# Redesigning a minibinder for a Bacillus cereus phosphatase

The target was the nucleoside triphosphate/diphosphate phosphatase of Bacillus cereus. Its site for the binder spanned several strands, the surrounding loops and one face of a helix.

Target sequence: MGFPKEGEKVQIHSYKHNGSIHRMWEETTILKGTQSLVIGANDRTVVTESDGRTWITREPAICYFHANYWFNVIGMLREEGVYYYCNLSSPFAYDSEALKYIDYDLDIKVYPDMTYTLLDEDEYEKHSQIMQYPPVIDTILKRNVAQLTQWIHQRKGPFAPDFVDMWYERYLMYRN

The binder was a 76-residue miniprotein that met this site with its first and third helices.

Starting binder sequence: SKRERRNLLENFMIILINGLRKADPDQSFAREGERIKEEFLRLADAGEYEKAGEAFNEFMRKYFYALKAIKKKKNQ

Predicted starting complex, target first:
Amino acid sequence: MGFPKEGEKVQIHSYKHNGSIHRMWEETTILKGTQSLVIGANDRTVVTESDGRTWITREPAICYFHANYWFNVIGMLREEGVYYYCNLSSPFAYDSEALKYIDYDLDIKVYPDMTYTLLDEDEYEKHSQIMQYPPVIDTILKRNVAQLTQWIHQRKGPFAPDFVDMWYERYLMYRN
Amino acid sequence: SKRERRNLLENFMIILINGLRKADPDQSFAREGERIKEEFLRLADAGEYEKAGEAFNEFMRKYFYALKAIKKKKNQ
């Protein structure tokens, strides 16, 4: 099984540490797919929550996944500019069903002026206790929070000034 | 460092394998996970870091496949 190819429409499945499904996105268009890097886009896609409830996304989003990092980044195009939601996670995997990762609760929200806020520390603490995250998980996640904040400060990778706009223009070629 | 990354990934794979052992009475998925973990370690210890990364990606693919297969058995 290779890696997703440009133009392919895939699902995204996030899991919790205990193996249960956390959230699913029905349709994401692949804009770039390599062994280590996947860039995708979606707009008005169906999202299914862990309890089966569904809703539809309201803004275009550019998704960034890298096999060597324990986070993924979603750049969302809004009237005020680009916002980013960065999920602390396992590295992604891809198969014929979906692009998949384990969600580890912590998120970083980045505003258009590149200020940011770490979210859901309380949720992380609760889930760590309930699902008994071993210390190695905490070590990995703390290092990747530091890496992610360094990328934000440097405007690296998905945070590069034109990154989201450039990939959104590419996505428009696939959106009918 | 490369050694530190190798050790963190080993520990992570052990954690996920242990979850499979608890969830699957057959143990076949846990045994497959062990096999891929040992291949990852062999490659990383030999300095073949690109191939080790491919083995880790295969491990994660097999892990998610196992979760789905185990859930399917429990549902019906």

All structures and shifts in binding described here were predicted by computation, and none was observed in an experiment. Each round compared a variant with the working design, meaning the best sequence up to that point.

## Round 1: E4Q and M60Y

The E4Q/M60Y mutant was predicted to bind far less avidly than the starting design. In binder helix 1, E4 had formed a salt bridge with target R143, which neutral glutamine gave up. In helix 3, M60 had only grazed the target, whereas tyrosine hydrogen-bonded to target S90 and the backbones of P91 and I102.

The binder shifted, however, and helix 1 lost packing against target V136, I137 and I140. Accommodating the ring may have pried that helix away, although the two changes were not separated. Neither was kept.

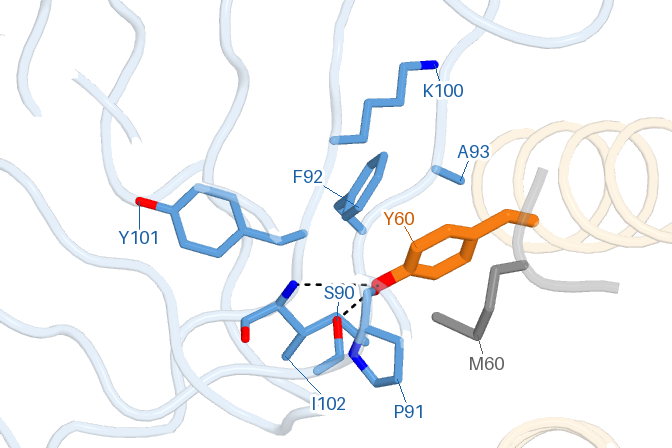
M60Y beside target S90, P91 and I102, with the old side chain in gray, the new one in orange and target residues in blue. These views use one predicted model apiece and draw its polar contacts as dashes; the description keeps to bonds found in a majority of the models.

## Round 2: R3E and F12Y

Under R3E and F12Y, the computed affinity moved upward. In binder helix 1, F12 had rested against target W70 and I137. Tyrosine retained that packing and also engaged target Y104, hydrogen-bonding to it. Binder position 3 made no lasting contact with either charge. Both changes entered the working design, and this round alone could not divide the credit.

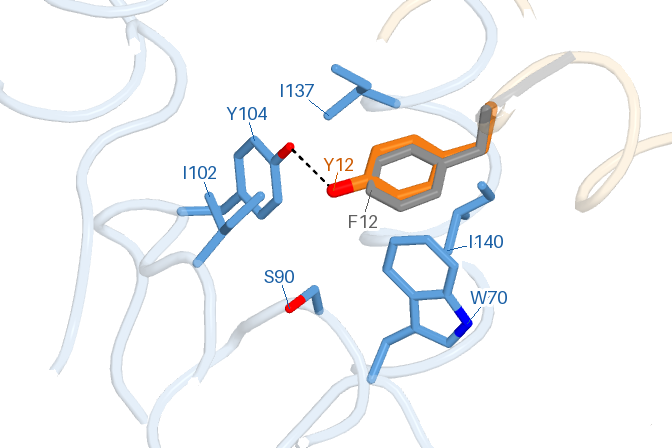
F12Y among target W70, Y104 and I137.

## Round 3: F56L and Y63F

With the working design as the baseline, F56L and Y63F lowered the predicted affinity. Both lay in binder helix 3. F56 had leaned on target P91, but leucine lost that contact and merely brushed target A67. Removing the hydroxyl at binder position 63 brought firmer packing against target I102. Aromatic rings sit well on proline, so losing F56 was a plausible cause. The pair was discarded.

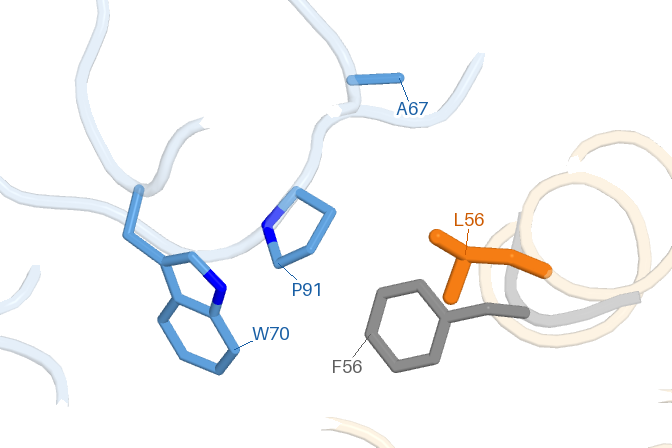
F56L near target A67, W70 and P91.

## Round 4: E4W and I15F

The modelled outcome of E4W and I15F was a greatly destabilized complex. Tryptophan at binder position 4 lay against target T139 and R143 but could not replace the salt bridge. Further along helix 1, I15 had touched target P134 and V136, whereas phenylalanine touched P134 and H17. Binder L9 and Y12 also lost packing with target W70 and Y104, respectively, suggesting that the added bulk unsettled the helix. Both changes were dropped.

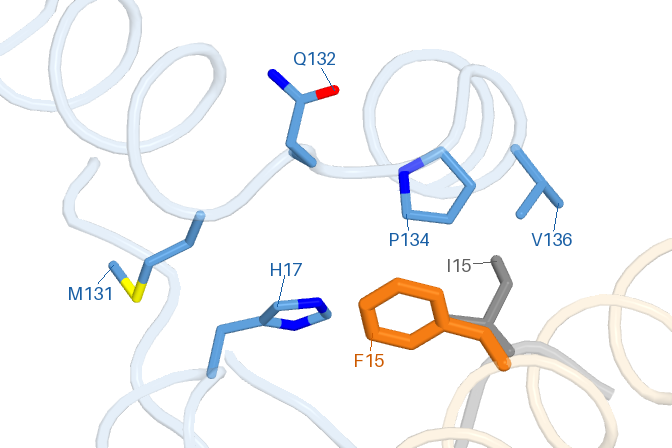
I15F beside target H17, P134 and V136.

## Round 5: F64I

In the F64I variant, the predicted interaction was severely weakened. From binder helix 3, F64 had nestled among target strand residues Y15, A93, K100, Y101 and I102. Isoleucine reached only Y15 and K100, and some helix 1 contacts rearranged. A shorter, branched side chain apparently could not fill the space occupied by the flat ring. F64 stayed.

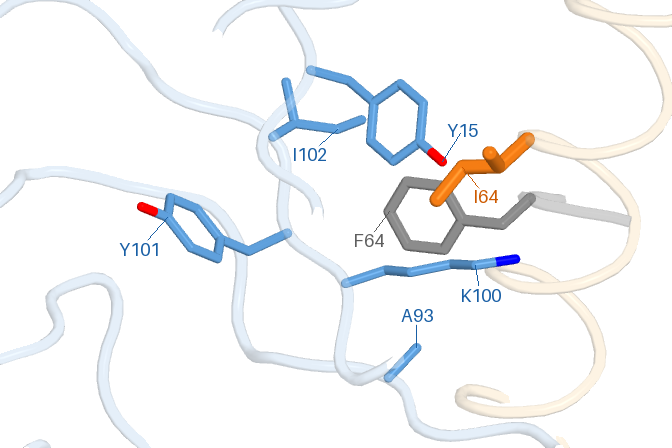
F64I among target Y15, A93, K100, Y101 and I102.

## Round 6: Y12W and I36L

The Y12W/I36L mutant was expected to bind less avidly than the working design. Tryptophan at binder position 12 extended its packing to target S90 and I140 while losing the hydrogen bond to Y104. Position 36, in binder helix 2, had no sustained target contact before or after. The larger ring may have fitted awkwardly, or leucine may have disturbed the binder's own fold. Neither change was retained.

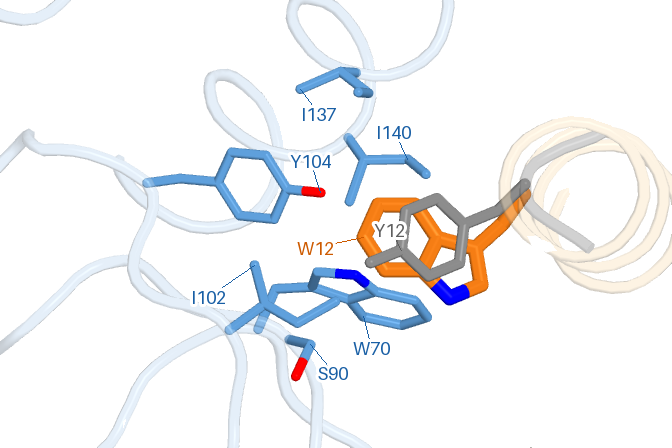
Y12W with target W70, S90, Y104, I137 and I140.

## Round 7: Y12I and I15Q

Under Y12I and I15Q, the predicted affinity fell steeply. Binder Y12 had fitted against target W70, Y104 and I137, and binder I15 against target P134 and V136. The variant could not be placed reliably on the target, so its contacts were unknown. Removing an aromatic ring and a nearby hydrophobic side chain together may have left helix 1 poorly anchored. The working design stood.

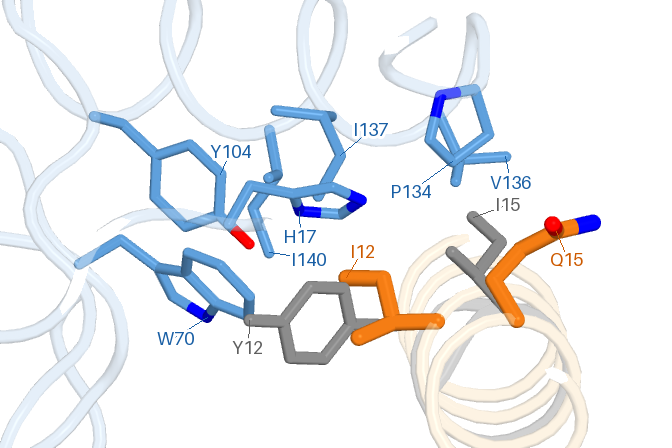
Y12I and I15Q with target W70, Y104, P134 and V136.

## Round 8: N11L and N57I

Relative to the working design, N11L and N57I kept the computed affinity near baseline. Leucine in binder helix 1 met target V136, as asparagine had. In helix 3, isoleucine turned a glancing contact with target A67 into closer packing. Greater hydrophobicity at these positions brought no evident net benefit, and the changes were left behind.

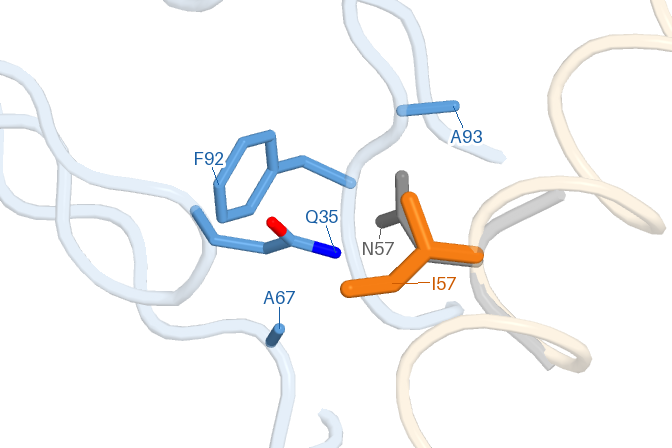
N57I near target Q35, A67 and F92.

## Round 9: Y12F

Y12F left the modelled stability of the complex essentially unchanged. Phenylalanine lost the hydrogen bond to target Y104 but still packed against W70, Y104 and I137, so the ring appeared to matter more than its hydroxyl.

This variant differed from the start only by R3E, which pointed to that change as the source of the gain in round 2. Direct contacts did not explain such an effect. The working design kept E3 and Y12.

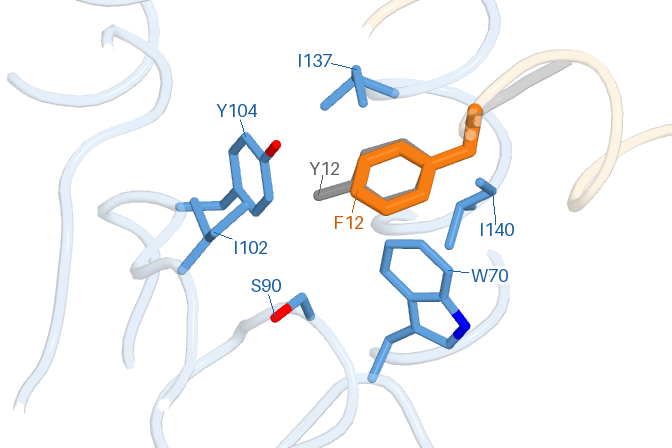
Y12F among target W70, Y104 and I137.

## Round 10: L8E

In the L8E variant, the predicted interaction was strengthened. L8, in binder helix 1, had lain against target T139, I140 and R143. Glutamate packed against target V136 and I140 and formed a salt bridge with R143, taking over from binder E4.

Glutamate carries a short hydrocarbon stem beneath its charge, so it can pack and pair at once. Position 8 may have been the better place from which to reach the arginine. L8E was carried forward.

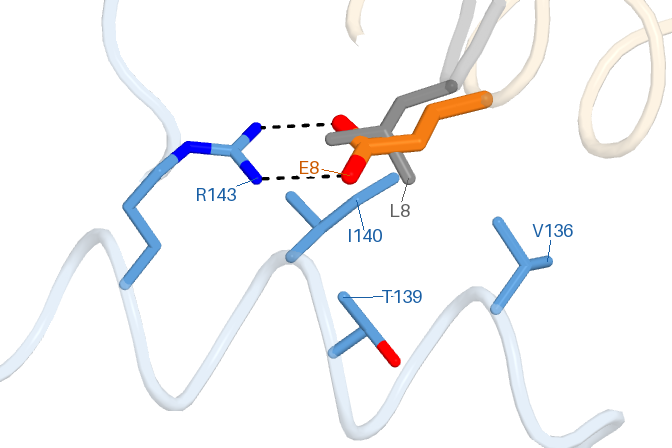
L8E beside target V136, T139, I140 and R143.

## Round 11: N57Q and K68D

The N57Q/K68D mutant was predicted to bind about as well as the working design. In binder helix 3, N57 had only skimmed target A67, while the longer glutamine packed there and hydrogen-bonded to target Q35. Reversing the charge at binder position 68 exchanged a salt bridge with target E97 for one with K100, plus a hydrogen bond to Y15. Polar contacts must compete with water, which may explain the even trade. Neither change was adopted.

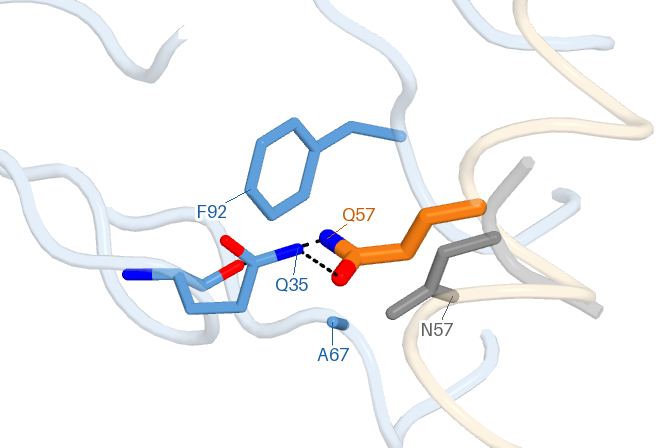
N57Q near target Q35, A67 and F92.

## Round 12: Y12F and I15D

Under Y12F and I15D, the computed affinity edged upward. Aspartate at binder position 15 preserved isoleucine's contact with target P134 and added a hydrogen bond to H17. Binder F12 kept the ring packing without the hydrogen bond to target Y104, and binder M60 settled against target I102. Since Y12F alone had been neutral earlier, I15D was the likelier source of the slight gain. Both joined the working design.

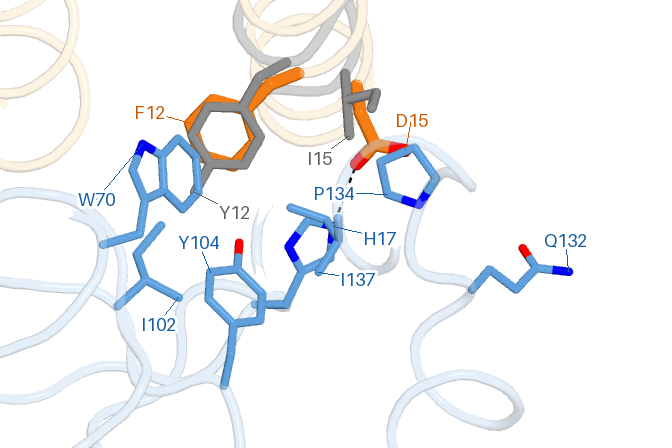
Y12F and I15D with target H17, W70, Y104 and P134.

## Round 13: R61W and Y63S

Against the working design, R61W and Y63S reduced the predicted affinity. In binder helix 3, R61 had rested on target Y94. Tryptophan instead met target residues including Y15, A93, Y101 and I102, with the binder in a different pose. Serine lost the faint contacts of binder Y63 with target H17, G19 and I102.

The tryptophan's new surroundings were largely those that had held binder F64, suggesting that the rings competed for the same spot. The pair was set aside.

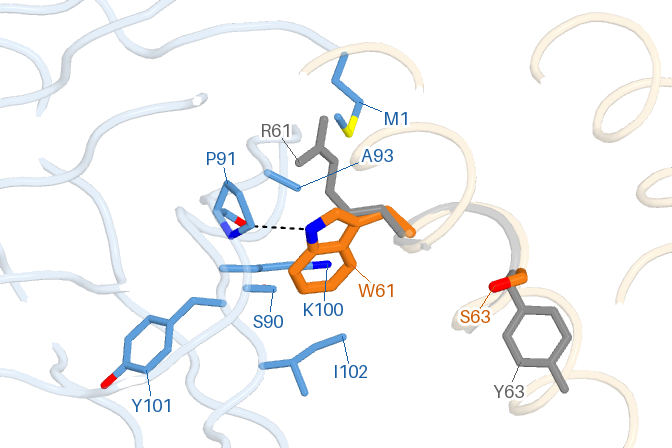
R61W and Y63S with target P91, A93, Y101 and I102, the old binder overlaid on the new pose.

## Round 14: R5I and Q27N

The predicted outcome of R5I and Q27N was a complex of about the same stability. R5, in binder helix 1, had put a positive charge close to target R143, and isoleucine removed that charge while scarcely reaching the target. Binder position 27, in a loop, had no persistent contact either way. Any relief from repulsion may have been offset by the loss of the salt bridge between binder K68 and target E97. Neither change was kept.

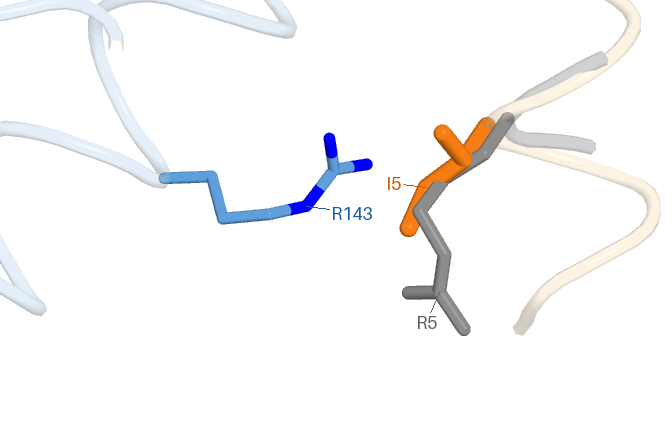
R5I beside target R143.

## Round 15: E8Y

In the E8Y variant, the modelled interaction was weakened. Tyrosine still lay against target V136 and I140 but could not form the salt bridge with R143. Binder E4 resumed that pairing, while binder M60 lost its packing with target I102. As in round 10, an acid at position 8 seemed to serve better than one at position 4 alone. E8 stayed.

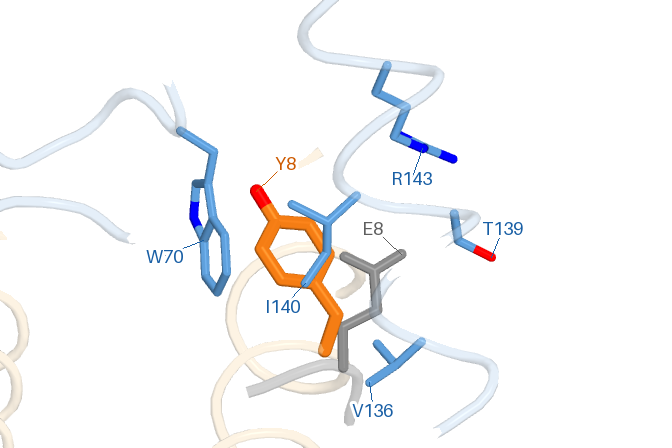
E8Y beside target V136, I140 and R143.

## The resulting design: R3E, L8E and I15D

The best design overall came from round 12 and was predicted to bind far better than the start, with a confidently modelled interface. It carried R3E, L8E and I15D, and position 12 had returned to phenylalanine.

Final binder sequence: SKEERRNELENFMIDLINGLRKADPDQSFAREGERIKEEFLRLADAGEYEKAGEAFNEFMRKYFYALKAIKKKKNQ

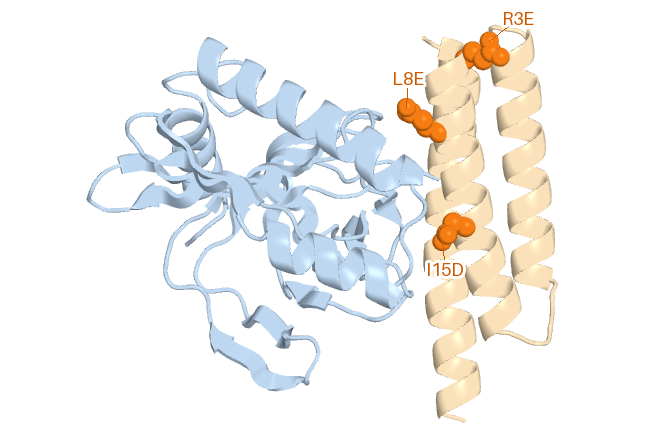
The final complex, with the target in pale blue, the binder in pale orange and the R3E, L8E and I15D side chains as orange spheres.

## What this target wants from a binder

On binder helix 1, the predictions favored glutamate at position 8 to pair with target R143, and phenylalanine or tyrosine at position 12 against target W70, Y104 and I137. They leaned modestly toward aspartate at position 15, beside target H17. Glutamate at position 3 also appeared helpful, without a contact to explain it.

On binder helix 3, they clearly favored phenylalanine over isoleucine at position 64, against the target's strands. Paired changes gave more tentative support to keeping F56 on target P91, M60 by target I102 and R61 on target Y94. Binder positions 5, 11, 27, 57 and 68 tolerated the combinations tried.

The predictions argued against giving up the acid at binder position 8 or the ring at 64 and, less certainly, the rings at 12 and 56. Variants that introduced bulkier aromatics at positions 4, 12, 15, 60 or 61 also fared worse, although each carried a second change. Overall, the predictions favored well-fitted rings and well-placed acids over added bulk.